Engineer: The target is an HTH merR-type domain-containing protein from Lactobacillus.

Target sequence: MTKYHIKDVSETMGISVYTLRYYEKIGVLSFVKRDENGVREFEPRDLVTLNTIECLKKTDMPLKDIKNYLNLIDDGISSADERLQMFVDQK

Starting nanobody, numbered sequentially along the chain: QVQLVESGGGLVQAGGSLRLSCAASGITFSDYDMAWYRQDPGKQRALVARIYSDGDPEYDDSVKGRFTISRDNAKNTVHLQMNSLKPEDTAVYYCNAVNDEEGDAYWGQGTQVTVSS

Folding the sequences together gives this model.
Amino acid sequence: MTKYHIKDVSETMGISVYTLRYYEKIGVLSFVKRDENGVREFEPRDLVTLNTIECLKKTDMPLKDIKNYLNLIDDGISSADERLQMFVDQK
Amino acid sequence: QVQLVESGGGLVQAGGSLRLSCAASGITFSDYDMAWYRQDPGKQRALVARIYSDGDPEYDDSVKGRFTISRDNAKNTVHLQMNSLKPEDTAVYYCNAVNDEEGDAYWGQGTQVTVSS
Repeated sequence: MTKYHIKDVSETMGISVYTLRYYEKIGVLSFVKRDENGVREFEPRDLVTLNTIECLKKTDMPLKDIKNYLNLIDDGISSADERLQMFVDQK
Repeated sequence: QVQLVESGGGLVQAGGSLRLSCAASGITFSDYDMAWYRQDPGKQRALVARIYSDGDPEYDDSVKGRFTISRDNAKNTVHLQMNSLKPEDTAVYYCNAVNDEEGDAYWGQGTQVTVSS
């Protein structure tokens, strides 16, 4: 199982460690787990989610709305209309 | 060498309070996220509370409103104020220090907390 530390993610994604810690602080990275010693471990699927966050930021979506969007993904298909409405409101 | 030394554990009646302390040496304390974990027999350590290097706290849902984590960067200490204690809070509590950028993690020796009914 491939695992990444925050420094590796920063180098791979071009996102500063400062920005990644800020995302964690405001709850955008709640999906990222910590190992048995408390060190953050990113999995490949976490990098995909981070890429989604960066893409949404490019549309000037506020981080609050990005966080809500990510929570709706976890709710599955029933939330699809809500996610679409968020993009409509963004415009 | 890095040392984390816990203190403040003990026996207390349900509804009582304890204050755990952890003194750190051998690290640049302000660079570390500090945490308290608990361990039940035969189980992995579980997060109780964390306080990030910038002072922001995070709590497990089971202790929100009852426990308060704080840090004193001038004294290189982290504290866990444990109020309204319940028998299910009985465990060995460990101090933990992590620097995610360097991948460093350290543990204390643990302090026993026992809450009698």

Analyst: All structures and binding effects here are computed predictions, not laboratory measurements.

Engineer: The first design mutates the binder's glycine 55 to leucine, in CDR2. The glycine has no stable contact with the target.

Analyst: Predicted binding is essentially unchanged. Leu55 rests against the target's Lys25, apparently to little benefit, so the starting design stays.

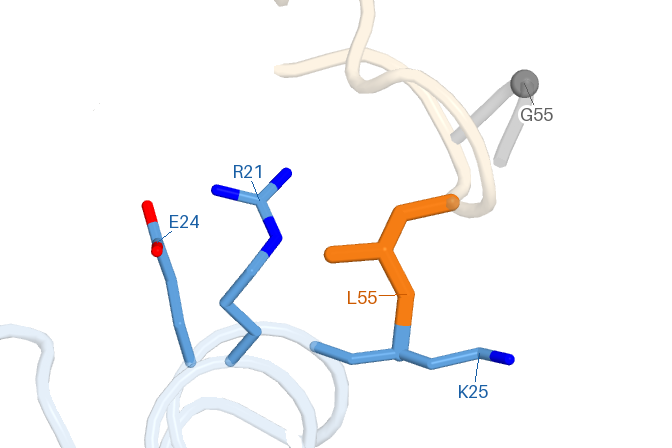
Glycine 55 to leucine near the target's Arg21, Glu24 and Lys25, with the old binder overlaid on the new pose; old side chains are gray, new ones orange and target residues blue. Here and below, any dashes link polar atoms that lie close in one sampled model; some don't hold up in repeat predictions, and the text doesn't count them.

Engineer: What about tyrosine 52 to tryptophan in CDR2, with asparagine 96 to aspartate in CDR3? Tyr52 grazes the target's Arg21, Glu24, Arg34 and Arg40, and Asn96 hydrogen-bonds to its Asn37 backbone.

Analyst: This design is predicted to bind more weakly and is dropped. Trp52 packs against the target's Arg21, Glu24 and Lys25, but Asp96 loses the hydrogen bond, perhaps because it lacks an amide donor. Either mutation could be responsible.

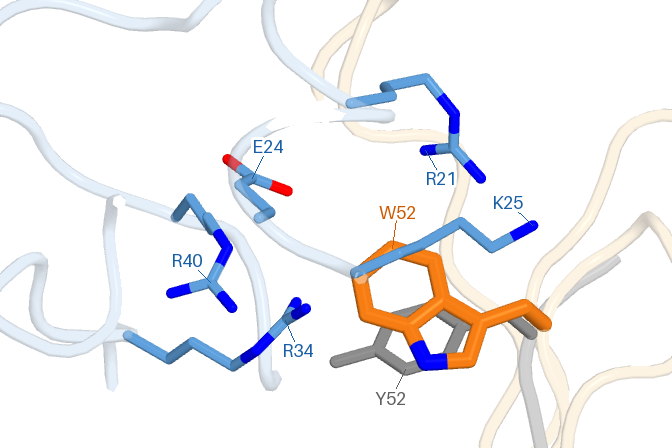
Tyrosine 52 to tryptophan, with the target's Arg21, Glu24, Lys25, Arg34 and Arg40.

Engineer: And serine 53 to tyrosine? This CDR2 serine only brushes the target's Arg21.

Analyst: It scores about level with the start, which stays. Tyr53 lies against Arg21, but the binder's Asp100 loses its salt bridge to that arginine, so the effects may cancel.

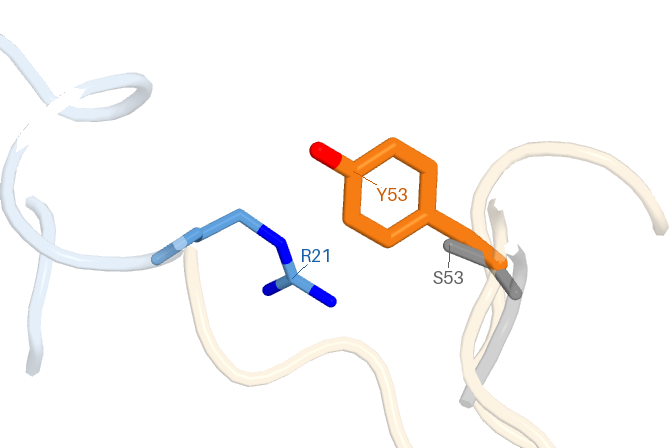
Serine 53 to tyrosine beside the target's Arg21.

Engineer: Suppose tyrosine 52 to tryptophan comes with alanine 105 to arginine. Tyr52 has those same light contacts, and Ala105 in CDR3 sits against the target's Asn37.

Analyst: That is far inferior by the score and is discarded. No reliable binding pose emerges. Trp52 allowed one earlier, so crowding by Arg105 is a plausible cause, though unproven.

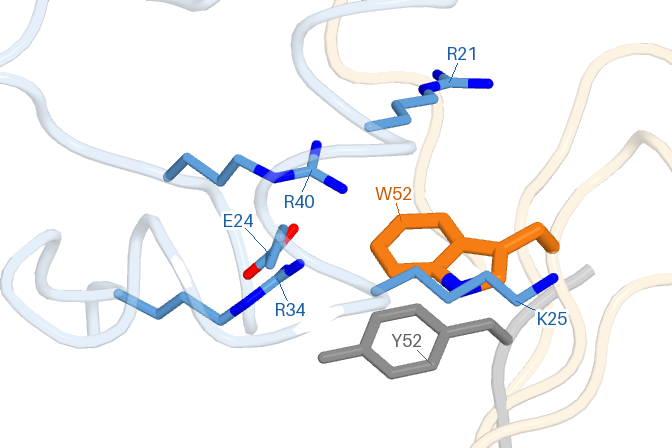
Tyrosine 52 to tryptophan, shown with the target's Arg21, Glu24, Lys25, Arg34 and Arg40.

Engineer: What does alanine 105 to glycine do, at that same contact with the target's Asn37?

Analyst: Predicted binding is improved, making this the best design so far. Gly105 only skims the target's Asn37 and Val39. The binder's Asp100 gains packing on Ile6 but loses its Arg21 salt bridge, and its framework Trp107 switches its hydrogen bond from Asn37 to the Glu36 backbone. Removing the methyl group may let the loop settle differently.

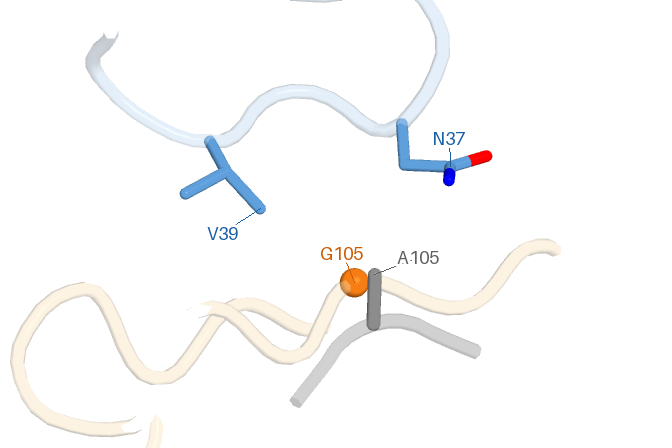
Alanine 105 to glycine near the target's Asn37 and Val39.

Engineer: Keeping Gly105, take aspartate 33 to serine in CDR1 and serine 53 to aspartate. Asp33 forms a salt bridge with the target's Arg21, which Ser53 hardly reaches.

Analyst: The pair is expected to reduce affinity and is not kept. Ser33 has no lasting contact, while Asp53 takes over the salt bridge. The charge seems better placed at 33, although the mutations aren't separated.

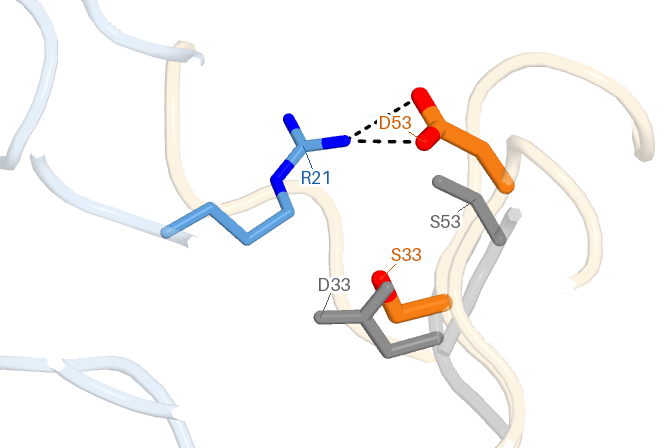
Aspartate 33 to serine and serine 53 to aspartate around the target's Arg21.

Engineer: How about aspartate 56 to tyrosine in CDR2, plus glycine 103 to arginine in CDR3? Asp56 packs and forms a salt bridge with the target's Lys25, and Gly103 lightly touches its His5 and Val39.

Analyst: Predicted binding is stronger, and both join the best design so far. Tyr56 keeps the packing without the salt bridge. Arg103 packs against and hydrogen-bonds to His5, and the binder's Glu101 gains contact with the target's Lys7. The longer reach at 103 may help, but neither mutation can take sole credit.

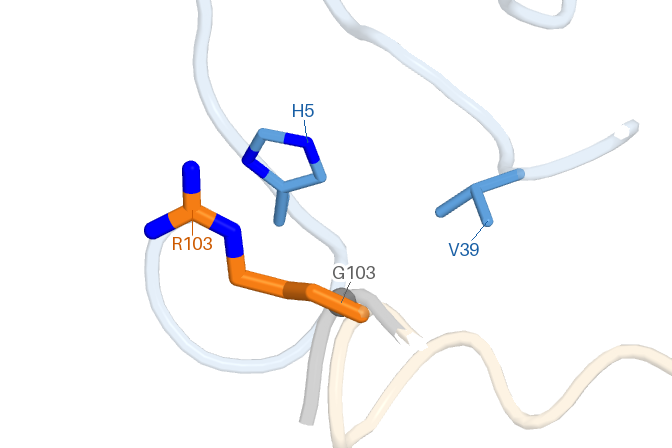
Glycine 103 to arginine, with the target's His5 and Val39.

Engineer: Then glutamate 101 to aspartate? Glu101, in CDR3, lies against the target's Ile6, Lys7 and Val17.

Analyst: Predicted binding is reduced, so glutamate stays. Asp101 retains only Lys7. The binder also loses Asp100's packing on Ile6 and a hydrogen bond that Ser53 now has with Arg21. The charge is the same, so length probably matters.

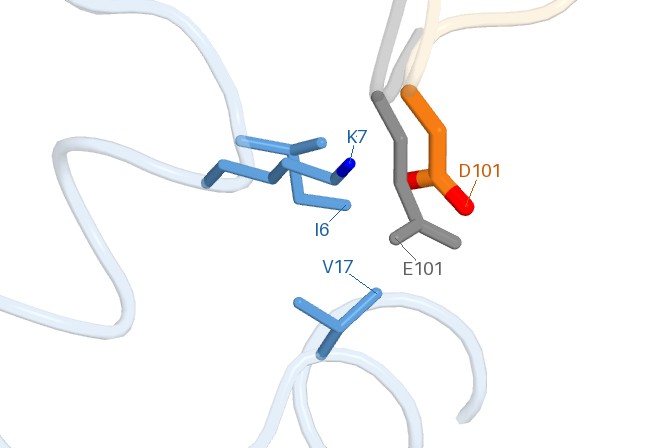
Aspartate replacing glutamate 101 near the target's Ile6, Lys7 and Val17.

Engineer: Consider aspartate 100 to valine with arginine 103 to asparagine. Asp100 packs on the target's Ile6 and Arg40, hydrogen-bonds to the Arg40 backbone and sits near the like-charged Glu24. Arg103 has its packing and hydrogen bond with His5.

Analyst: This is inferior by the score and is set aside. Val100 contacts the target's Arg21 instead, and Asn103 merely packs on His5. Lost hydrogen bonds at either position could explain it.

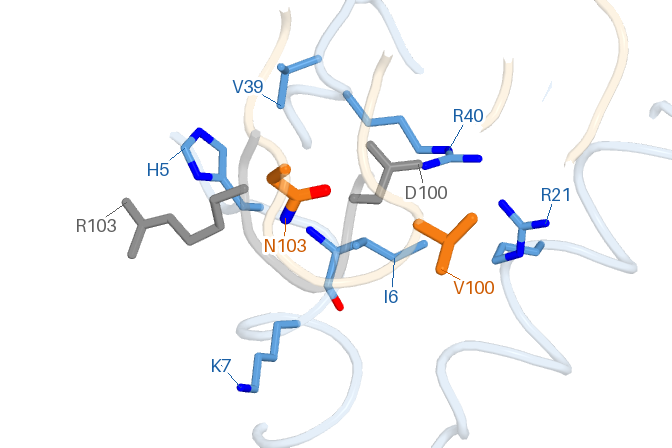
Aspartate 100 to valine and arginine 103 to asparagine, with the old binder overlaid on the new pose and the target's His5, Ile6, Lys7, Arg21, Val39 and Arg40 drawn.

Engineer: What happens with aspartate 33 to asparagine, at the salt bridge to the target's Arg21?

Analyst: Predicted binding is much weaker, with no dependable pose, so Asp33 stays. Asparagine is similar in size but neutral, which points to the charge. In the earlier Ser33 design, Asp53 may have partly compensated.

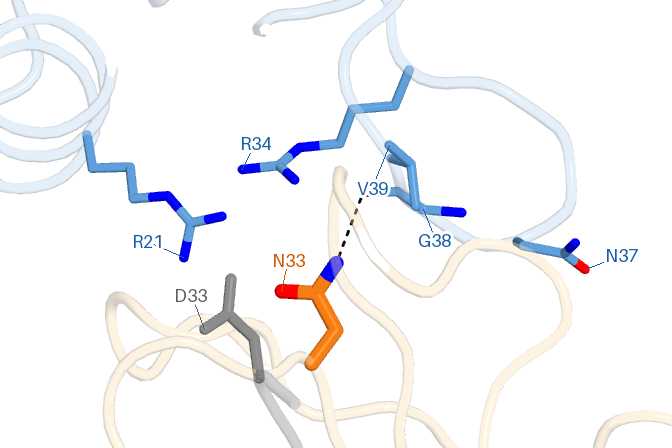
Aspartate 33 to asparagine, with the target's Arg21, Arg34, Asn37, Gly38 and Val39.

Engineer: Now valine 98 to leucine and aspartate 104 to phenylalanine, both in CDR3. Val98 nestles against the target's Gly38 and Val39, while Asp104 grazes Val39.

Analyst: Together they are expected to reduce affinity sharply, and neither is kept. The binder finds no convincing placement. Extra bulk against this strand may be the problem, but there are no contacts to tell which mutation matters.

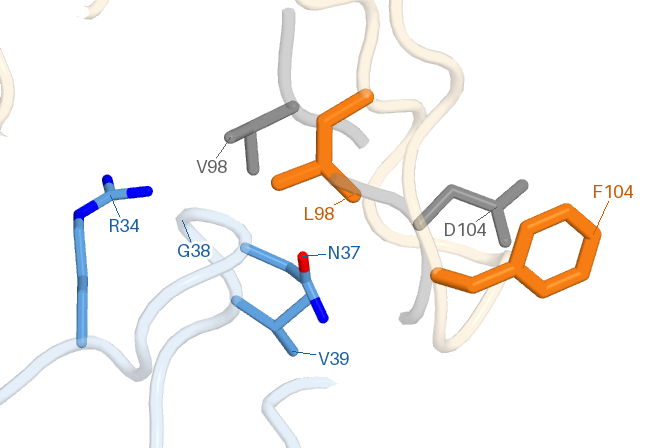
Valine 98 to leucine and aspartate 104 to phenylalanine, with the target's Arg34, Asn37, Gly38 and Val39.

Engineer: And tyrosine 56 to glutamine, where the ring rests on the target's Lys25?

Analyst: Predicted binding is about the same, so Tyr56 remains. Gln56 packs on Lys25 and hydrogen-bonds to its backbone, while the binder's Arg50 stops packing on the target's Arg34. A ring seems unnecessary here.

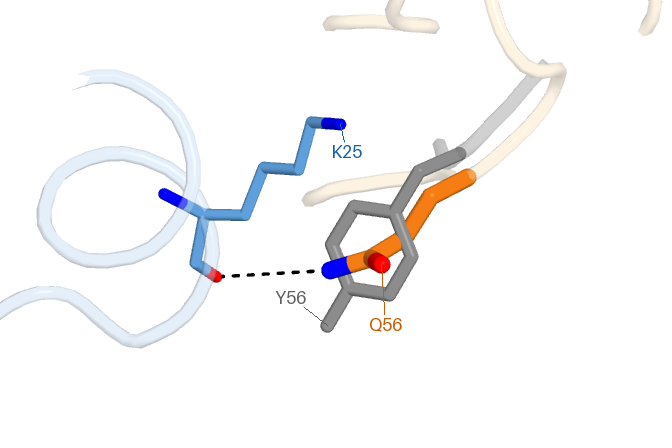
Tyrosine 56 to glutamine beside the target's Lys25.

Engineer: What about aspartate 100 to glutamate? Asp100 still contacts the target's Ile6 and Arg40, including the Arg40 backbone, and lies near Glu24.

Analyst: It is predicted to bind more tightly and becomes the best design so far. Glu100 keeps the Ile6 and Arg40 contacts, and adds packing on the target's Val39 and a salt bridge with Arg34. The extra methylene probably positions the charge better. That comes despite the binder's Arg50 losing its packing on Arg34 and its Glu58 nearing Glu24.

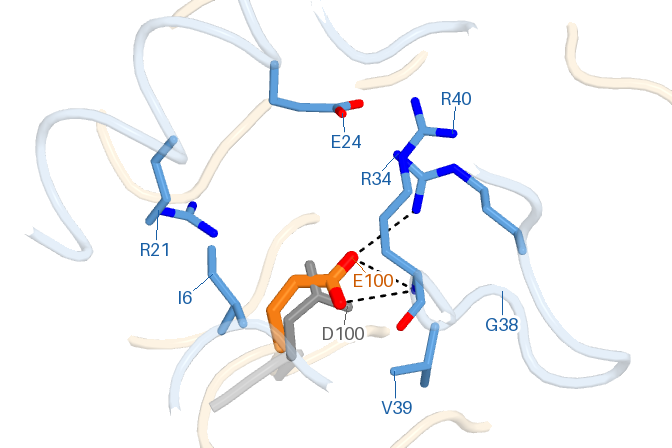
Aspartate 100 to glutamate among the target's Ile6, Arg21, Glu24, Arg34, Gly38, Val39 and Arg40.

Engineer: With Glu100 in place, how does aspartate 104 to lysine fare? Asp104 only brushes the target's Val39.

Analyst: Predicted binding is effectively unchanged, so it isn't adopted. Lys104 is just as peripheral, which may explain why reversing the charge matters little. Near the target's Glu24, the binder loses a Tyr52 hydrogen bond, and Glu100 replaces Glu58 as the nearby acid.

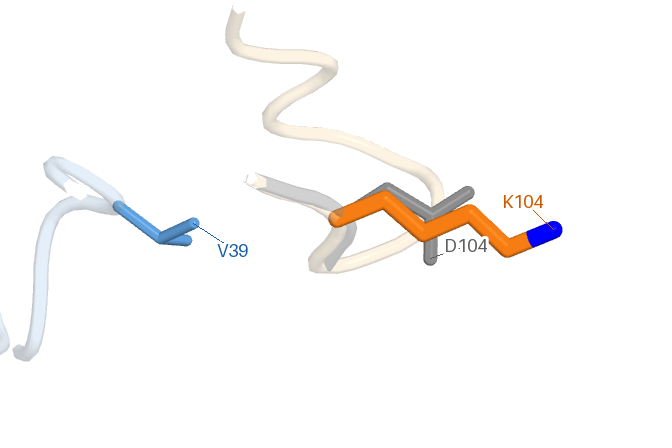
Aspartate 104 to lysine near the target's Val39.

Engineer: Take serine 53 to threonine with arginine 103 to proline. Ser53 hydrogen-bonds to the target's Arg21, and Arg103 leans on its His5.

Analyst: Predicted binding is greatly reduced, no credible pose appears, and both are dropped. Proline may distort CDR3 by restricting its backbone, though threonine's branching could also contribute.

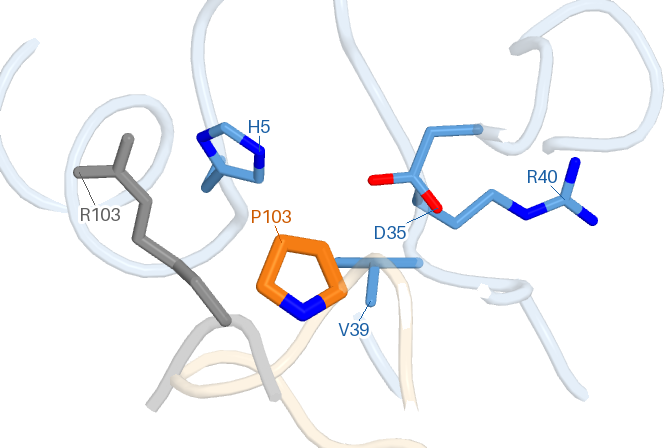
Arginine 103 to proline, with the variant overlaid on the earlier design's pose and the target's His5, Asp35, Val39 and Arg40 drawn.

Engineer: And glutamate 58 to aspartate in CDR2, together with aspartate 104 to lysine? Glu58 sits near the target's like-charged Glu24, and Asp104 skims its Val39.

Analyst: Predicted binding is roughly unchanged, so neither is carried forward. Asp58 has no persistent contact, and Lys104 again hardly touches Val39. Lysine alone was neutral too, so any repulsion from Glu58 seems minor.

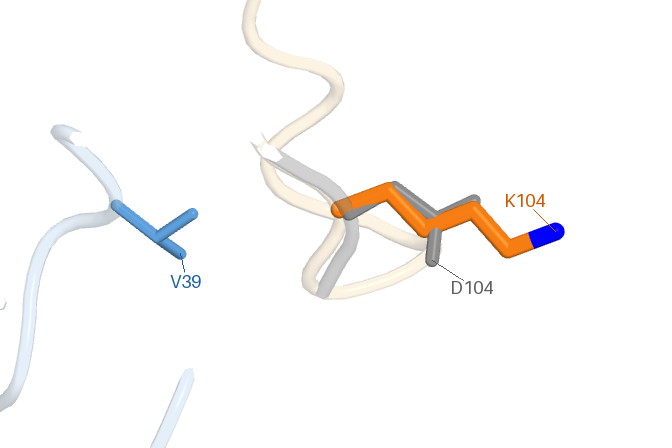
Lysine in place of aspartate 104, shown with the target's Val39.

Engineer: Which design is best overall?

Analyst: The one combining aspartate 56 to tyrosine, aspartate 100 to glutamate, glycine 103 to arginine and alanine 105 to glycine. It is far superior to the start by the score, with a confidently predicted interface.

Final sequence: QVQLVESGGGLVQAGGSLRLSCAASGITFSDYDMAWYRQDPGKQRALVARIYSDGYPEYDDSVKGRFTISRDNAKNTVHLQMNSLKPEDTAVYYCNAVNEEERDGYWGQGTQVTVSS

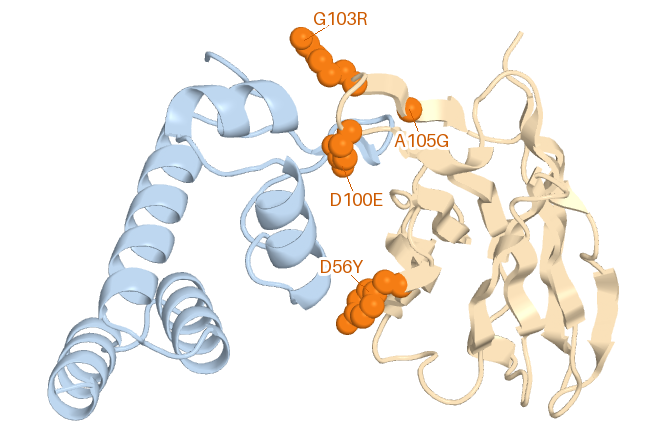
The final complex, with the target pale blue, the binder pale orange and side chains that differ from the start as orange spheres.

Engineer: So what does this target want from a binder?

Analyst: The predictions favor well-placed acids facing its basic residues: the binder's Asp33 at Arg21, and Glu100 reaching Arg34 and the Arg40 backbone. They also favor glutamate's length at binder position 101, against the target's Lys7 and Val17, and glycine at 105.

The binder's Arg103 meets His5, and its Asn96, Val98 and Trp107 hold the target's stretch from Glu36 to Val39. In CDR2, Tyr52 and Ser53 hydrogen-bond to the target's Glu24 and Arg21, while Asp54 pairs with Lys25 and either tyrosine or glutamine at 56 packs on it. Binder positions 55 and 58 look tolerant, and 104 accepts either charge.

The predictions argue most clearly against neutralizing the binder's Asp33 or shortening its Glu101. On the less certain evidence of paired mutations, they also disfavor aspartate at 96, valine at 100, proline at 103, and added bulk such as Leu98, Phe104 or Arg105.